Client: The target has a lone histidine, on a helix at the site my nanobody covers. What surrounds it?

Consultant: A methionine-rich hydrophobic surface and a run of lysines, all part of a DUF507 domain-containing protein from an Acidobacteriota bacterium. The structures and effects we discuss come from computation, not experiment.

Client: Here is the target: MRLTSDEIEFLSRKIVKTLVAEGKLEVDSQPRVMGDIMKVITDEMSVEDRLNEEVRAVLMQHAAEMERSNMSYTDMFKMLKKKMAKEKGIIL

And the starting nanobody, my first working design: QVQLQESGGGLVQAGGSLRLSCAASGGTDGIDIMAWFRQAPGKAREFAAGIYVDDNDTDYEDSVKGRFTISRDNAKNTMYLQMNSLKPEDTAVYYCAAIELHKDSSGRFTIYDLYWGKGTQVTVSS

A model of the two together, with the target as the first chain:
Amino acid sequence: MRLTSDEIEFLSRKIVKTLVAEGKLEVDSQPRVMGDIMKVITDEMSVEDRLNEEVRAVLMQHAAEMERSNMSYTDMFKMLKKKMAKEKGIIL
Amino acid sequence: QVQLQESGGGLVQAGGSLRLSCAASGGTDGIDIMAWFRQAPGKAREFAAGIYVDDNDTDYEDSVKGRFTISRDNAKNTMYLQMNSLKPEDTAVYYCAAIELHKDSSGRFTIYDLYWGKGTQVTVSS
Repeated sequence: MRLTSDEIEFLSRKIVKTLVAEGKLEVDSQPRVMGDIMKVITDEMSVEDRLNEEVRAVLMQHAAEMERSNMSYTDMFKMLKKKMAKEKGIIL
Repeated sequence: QVQLQESGGGLVQAGGSLRLSCAASGGTDGIDIMAWFRQAPGKAREFAAGIYVDDNDTDYEDSVKGRFTISRDNAKNTMYLQMNSLKPEDTAVYYCAAIELHKDSSGRFTIYDLYWGKGTQVTVSS
């Protein structure tokens, strides 16, 4: 799943607002913590993009075989991505 | 080289069951994924079910979910596909597949190997 910049900001603001309301975060820390949350979400989205590129690169090495077998690229992409994510500790 | 041998195909009436087996031999230690694909006449070879060797996690194509169960016996290097509530639409040649991923010295994936069995025919009559 891919989040837009606006969705990331909205989610981060909601988390921080809830933490302040519950007394778990001081109001003066709100902008810094919000920025930290947005960065973590953005960095996690970048991890999946890099994984997708690695999967594509591996599949390109076998494009002729996939064509000879009349195979679905999508099926292979999903299987390889899931396996590579497991190996790298990436949660999808 | 990994070699795959399917068995268990045949003719069955709609609503019936079959159990397919796929025995793997020849350097199987590196296999990461085993899967069943199926191919009806004039159609692409399509994913049906897969199993991840390390943790036995599974995936199913939507039309077989709840009717097919993939499993593996690690001691025998054998994968199974239990097919229940079979429909005429399940008629196809079923292929066993094994996938081995390779990594370079930095741990980045660079190539994979894909191995196929010869296929076993499943025919479901109405």

Consultant: Numbering runs sequentially along each chain, without an antibody scheme. The binder's CDR3 lies around that histidine, H62, while CDR2 faces the target's K82, K83 and K86.

Client: Assess whether D57I and T58W in CDR2, with L114V in CDR3, damage binding.

Consultant: They do; predicted binding suffers badly, and the mutant finds no reliable placement. Binder D57 forms salt bridges with target K82 and K86, which isoleucine cannot do. But tryptophan also adds bulk beside K82, and valine shortens a side chain touching target M71, so the blame is unassigned.

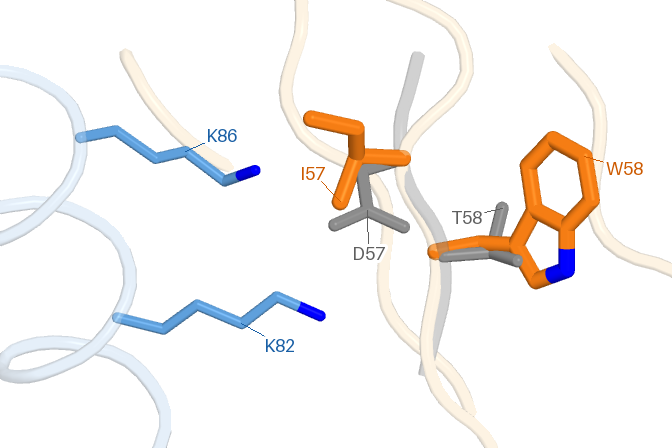
D57I and T58W laid onto the earlier pose near target K82 and K86, with old side chains gray, new ones orange and target residues blue. In every panel, a dashed line is a polar contact in that particular model; the text follows the consensus of the predictions, so the two can differ.

Client: Does the mutant with D32R in CDR1 and D57T hold on more tightly?

Consultant: Seemingly not; its modelled grip loosens drastically, leaving no trustworthy pose. Binder D32 pairs with target K83, which arginine would probably repel, and threonine removes the charge serving K82 and K86. Either could be responsible.

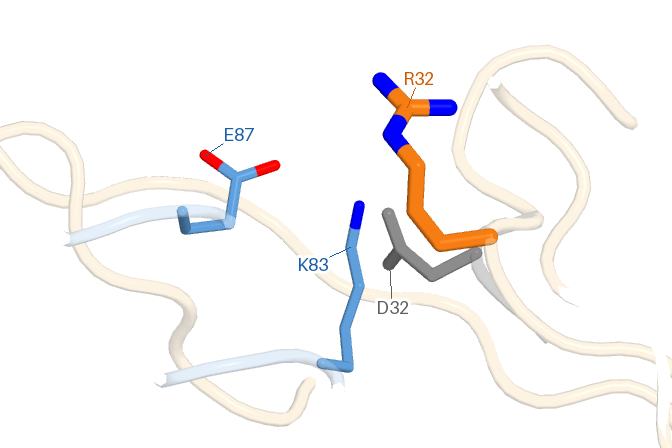
D32R laid onto the earlier pose, with target K83 and E87.

Client: True or false: F109H and D113S, both in CDR3, would favor binding.

Consultant: False; predicted binding is about unchanged, so neither is kept. Binder F109 lies against target E54, M84, E87 and K88. Histidine gives up the E87 and K88 packing but hydrogen-bonds to both glutamates, perhaps an even trade. Position 113 has no lasting contact either way.

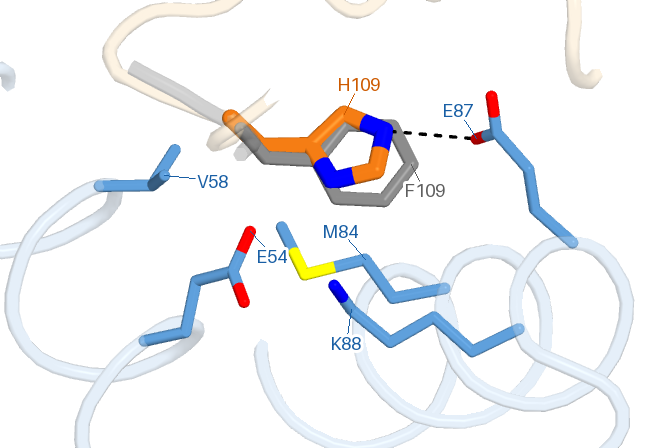
F109H among target E54, V58, M84, E87 and K88.

Client: Could K103Q and Y112F in CDR3 give a tighter hold?

Consultant: Yes, a tighter hold is predicted, and this becomes the working design. Binder F112 keeps the tyrosine's contacts with target V58, L59, H62, M76 and L80, including a backbone hydrogen bond to H62. Such greasy surroundings may prefer a ring without a hydroxyl. Q103 gives up a salt bridge to target E87, and the two effects cannot be separated.

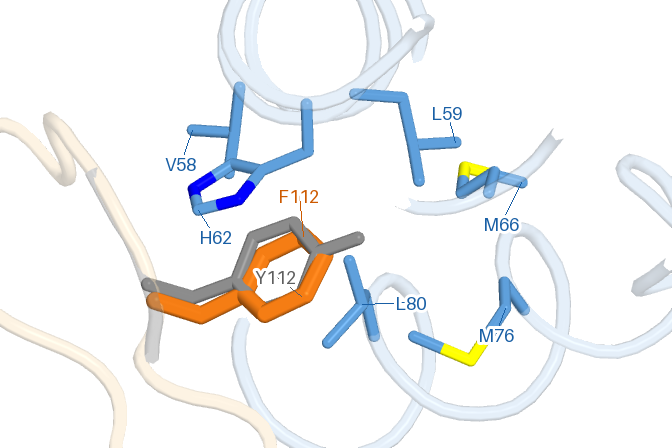
Y112F with target V58, L59, H62, M66, M76 and L80.

Client: Can Y52L, in CDR2, out-bind the working design?

Consultant: No, it is predicted to fall far short. Leucine still touches target K82, K83 and K86, as tyrosine does, but binder D59 loses its salt bridge to K82 and binder F37 leaves target M79. The smaller side chain may unsettle its neighbors in this design.

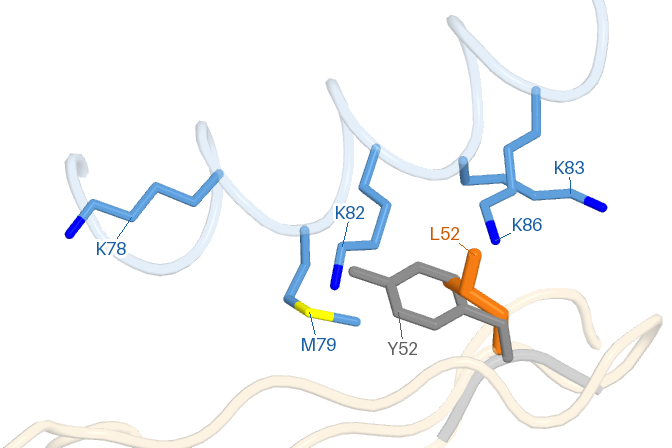
Y52L with target K78, M79, K82, K83 and K86.

Client: Assess whether D32G, Y52V and the CDR3 edit T110Y damage binding.

Consultant: They do, severely, and the prediction settles on no dependable pose. Glycine removes the salt bridge to target K83, valine offers less surface to the lysines, and tyrosine adds bulk where threonine only grazes target V58 and Q61. No single cause stands out.

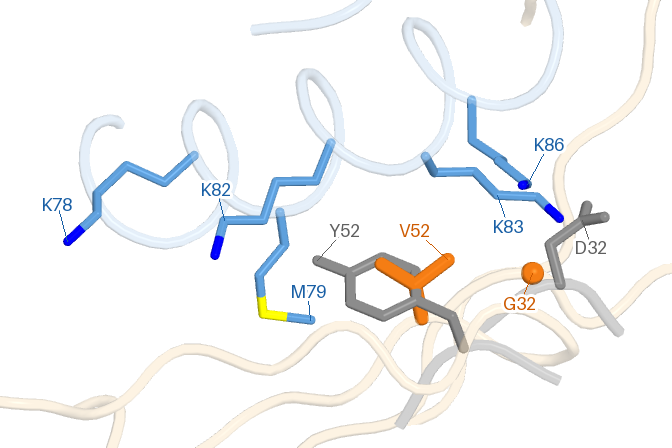
Y52V and D32G with target K78, M79, K82, K83 and K86.

Client: Does the mutant with I33L in CDR1, D57E and L114I hold on more tightly?

Consultant: Seemingly not; its computed grip is far looser. Yet binder L33 still meets target M79 and K83, E57 keeps the salt bridges to K82 and K86, and I114 keeps M71 while losing E65. The contacts do not explain so large a drop.

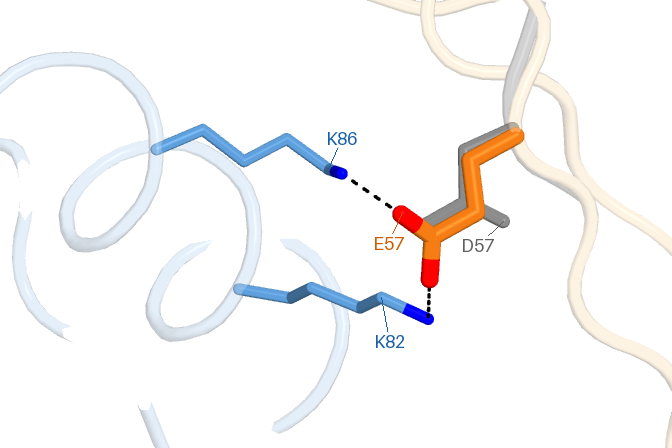
D57E beside target K82 and K86.

Client: True or false: D54E in the binder's CDR2 would favor binding.

Consultant: False; binding is expected to stay much the same, and the edit is set aside. Glutamate keeps the salt bridge to target K83 and reaches K86, but remains near the like-charged E87. Either acid seems to serve.

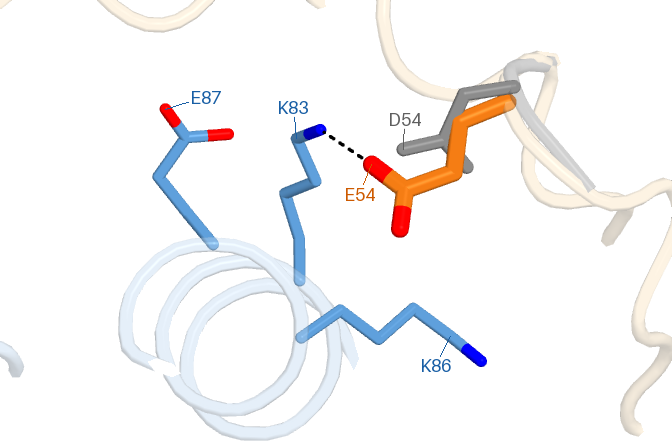
D54E with target K83, K86 and E87.

Client: Could D59Y in CDR2 and R108K in CDR3 give a tighter hold?

Consultant: No, the predicted hold is looser. Tyrosine trades the salt bridge with target K82 for packing against K78, while lysine scarcely reaches target E54, where arginine rests. Either loss could matter.

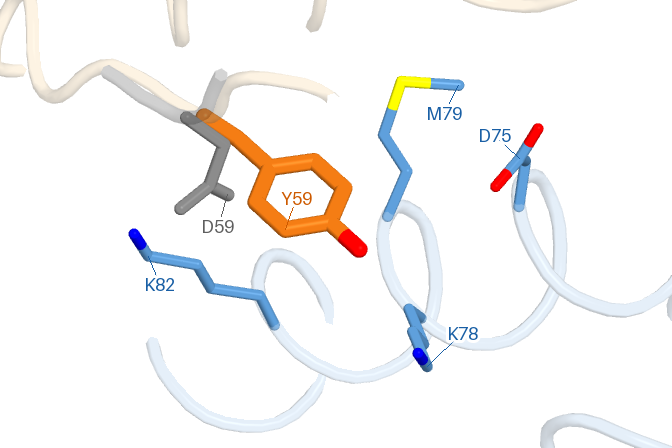
D59Y with target D75, K78, M79 and K82.

Client: Can L114A out-bind the working design?

Consultant: No, the prediction is a tie, so leucine stays. Alanine leaves target M71 and only brushes E65, suggesting that the leucine's contacts there contribute little.

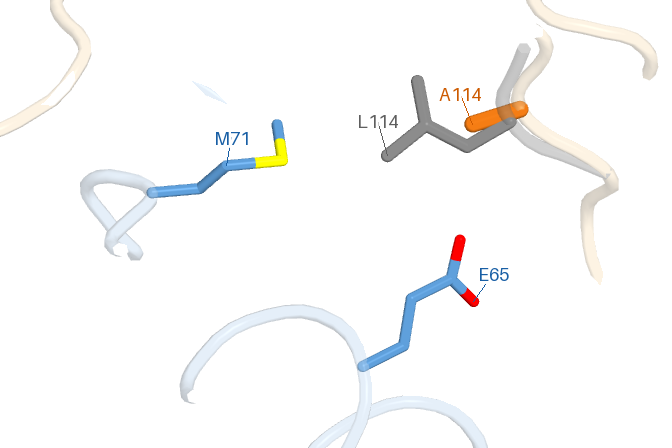
L114A near target E65 and M71.

Client: Assess whether I111M, in CDR3, damages binding.

Consultant: It doesn't; modelled binding is stable, though with no gain to carry forward. Isoleucine only skims target V58, Q61 and H62, and methionine skims V58 and Q61. A longer, flexible chain apparently finds nothing more to grip.

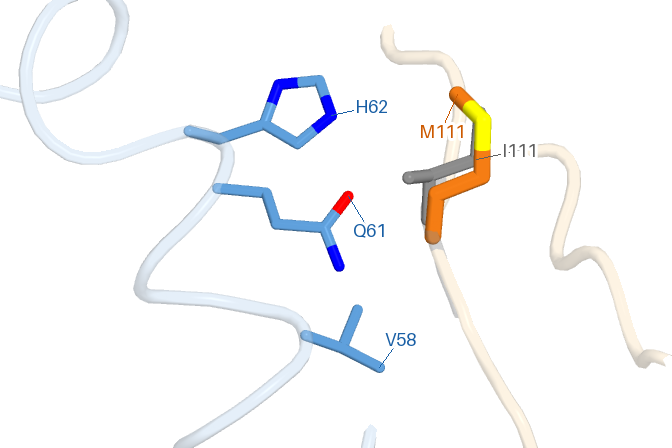
I111M beside target V58, Q61 and H62.

Client: Does the Y52M mutant hold on more tightly?

Consultant: Seemingly not; its predicted grip loosens sharply. Methionine touches target K82 and K83 but loses K86, and binder D59 switches its salt bridge from K82 to K78. As with leucine, removing the ring here seems to disturb the surrounding loop.

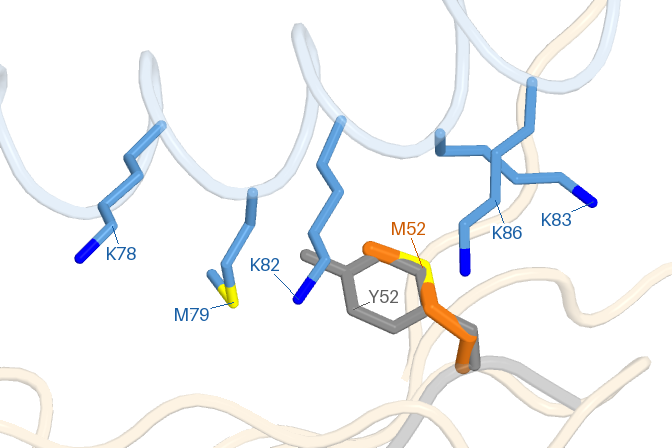
Y52M with target K78, M79, K82, K83 and K86.

Client: True or false: F112P would favor binding.

Consultant: False; it is predicted to disfavor binding strongly. Proline keeps target V58 and the backbone hydrogen bond to H62, but no longer reaches L59, M76 or L80. Filling that hydrophobic hollow appears to be the aromatic ring's job.

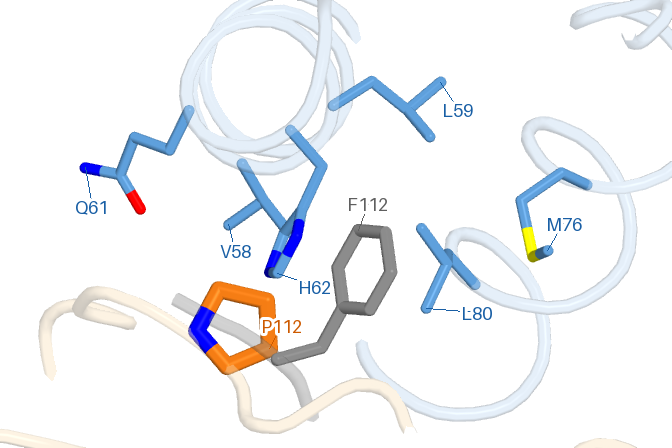
F112P with target V58, L59, Q61, H62, M76 and L80.

Client: Could F112L with L114I give a tighter hold?

Consultant: No, the computed hold is far looser, with no credible pose. Leucine is hydrophobic but may fill the hollow by target M76 and L80 less well than a flat ring. However, L114I, beside target E65 and M71, also appears in an earlier poor mutant and could contribute.

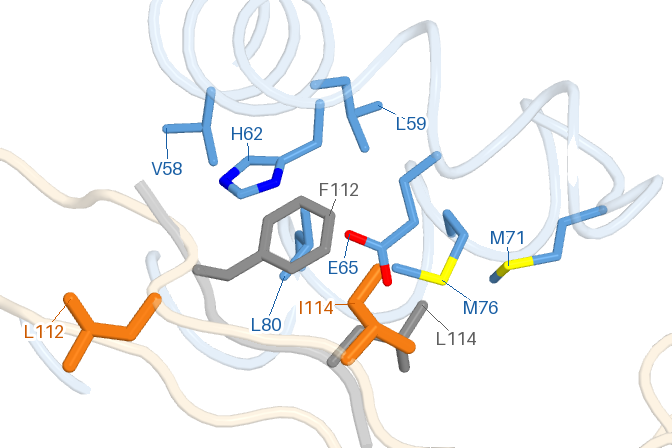
F112L and L114I with target V58, L59, H62, E65, M71, M76 and L80.

Client: Can I99L in CDR3, with F112S, out-bind the working design?

Consultant: No, it falls far short in the prediction. Binder L99 keeps target M76 and adds L80, but small, polar S112 loses all stable contact. The vacated hollow is the likelier cause, given the proline result.

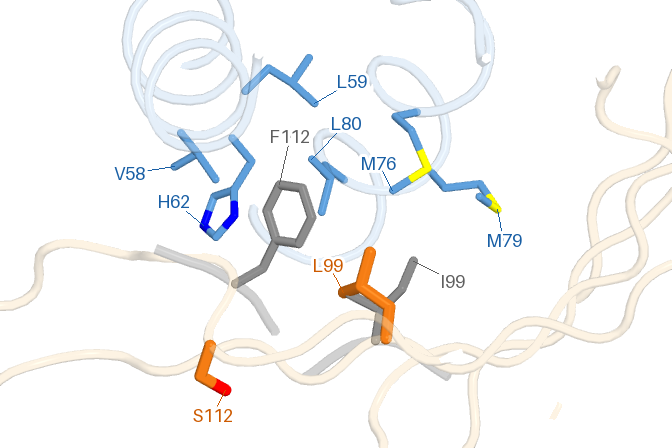
F112S and I99L with target V58, L59, H62, M76, M79 and L80.

Client: Assess whether R108N and F109K damage binding.

Consultant: They do; predicted binding suffers. Asparagine drops the contact with target E54. Lysine abandons the phenylalanine's patch, including the backbone hydrogen bond to E54, and merely grazes Q61. Since histidine is tolerated at 109, a ring may help seat this loop, though R108N confounds that reading.

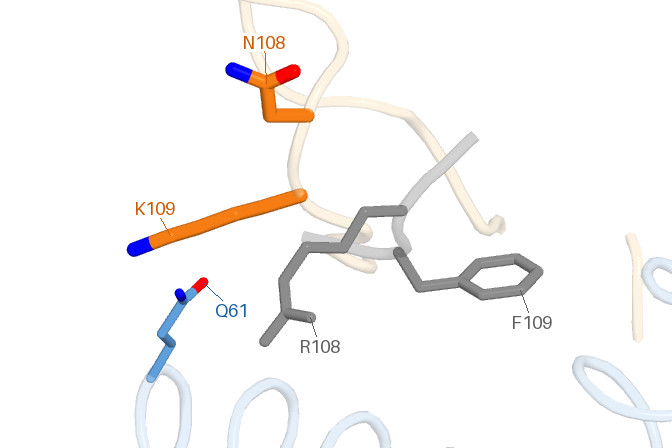
F109K and R108N near target Q61, with the old binder laid onto the new pose.

Client: Does the mutant with D54E, I111P and L114A hold on more tightly?

Consultant: Seemingly yes; the prediction improves, making this the working design. Binder P111 settles against target Q61 and H62, and may stiffen CDR3. Binder E54 keeps its salt bridge to K83, A114 has no lasting contact, and framework K43 and A44 now meet target N70. D54E and L114A are each neutral alone, which hints at proline, but the combination may matter.

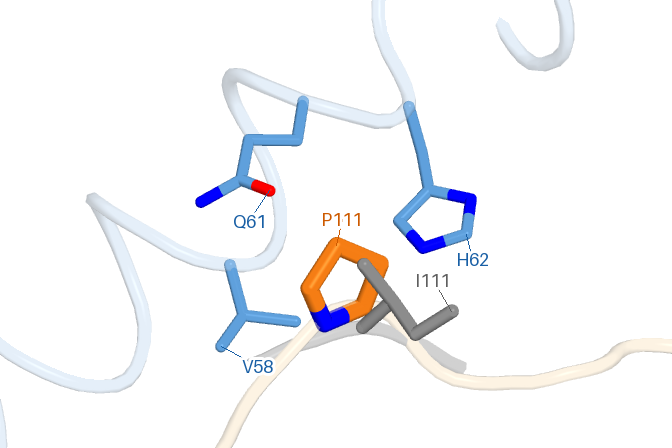
I111P beside target V58, Q61 and H62.

Client: True or false: relative to this working design, Y52L would favor binding.

Consultant: True; predicted binding improves, and the edit is kept. Tyrosine hydrogen-bonds to the backbone of target M79 and lies along K82, K83 and K86, whereas leucine nestles against M79 and K86. Binder I33 gains target L80, and F37 moves toward Y73. The same edit does badly earlier, so the intervening changes presumably allow a seating that suits leucine.

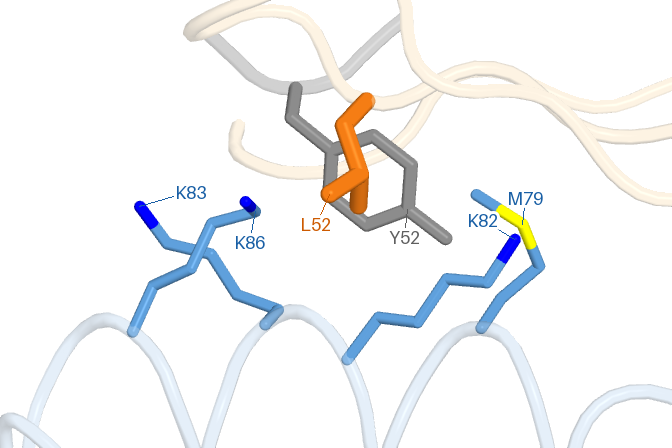
Y52L with target M79, K82, K83 and K86.

Client: Could I33W give a tighter hold?

Consultant: No, a far looser hold is expected, and no convincing pose emerges. Binder I33 sits against target M79 and L80, where tryptophan is probably too bulky.

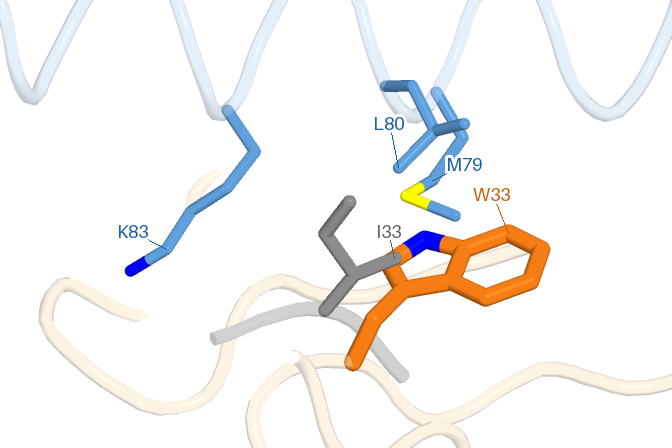
I33W near target M79, L80 and K83.

Client: Which design comes out best, and what does this target want?

Consultant: The one carrying Y52L, D54E, K103Q, I111P, Y112F and L114A, which is predicted to bind far better than the start: QVQLQESGGGLVQAGGSLRLSCAASGGTDGIDIMAWFRQAPGKAREFAAGILVEDNDTDYEDSVKGRFTISRDNAKNTMYLQMNSLKPEDTAVYYCAAIELHQDSSGRFTPFDAYWGKGTQVTVSS

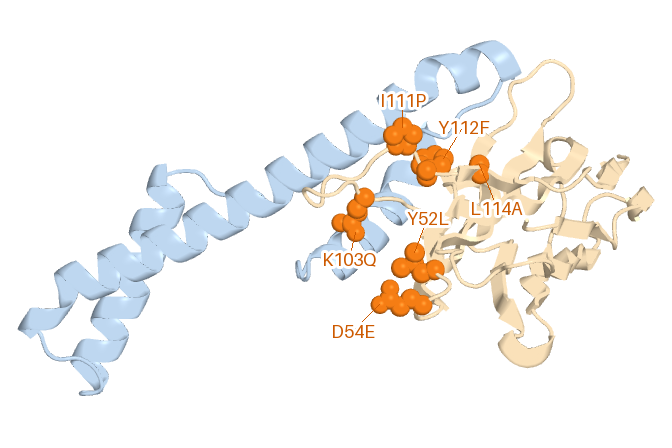
The whole final complex, with the target pale blue, the binder pale orange and side chains that differ from the start as orange spheres.

Consultant: The predictions favor an aromatic ring at binder position 112, with phenylalanine filling the hollow among target V58, H62, M76 and L80. Next to it they favor proline at 111, at least in combination, and a ring at 109 against target E54 and M84. Binder I33, F37, F47 and I99 cover the hydrophobic surface around target M76 and M79, while acids at binder 32, 54, 55 and 57 answer target K82, K83 and K86.

Position 52 depends on context: tyrosine is favored before the edits at 54, 111 and 114, and leucine afterward. Alanine suffices at 114, and the salt bridge from 103 is dispensable alongside Y112F. The predictions argue against small or non-aromatic side chains at 112, a bulky one at 33, and, less certainly, stripping away the acids that face the target's lysines.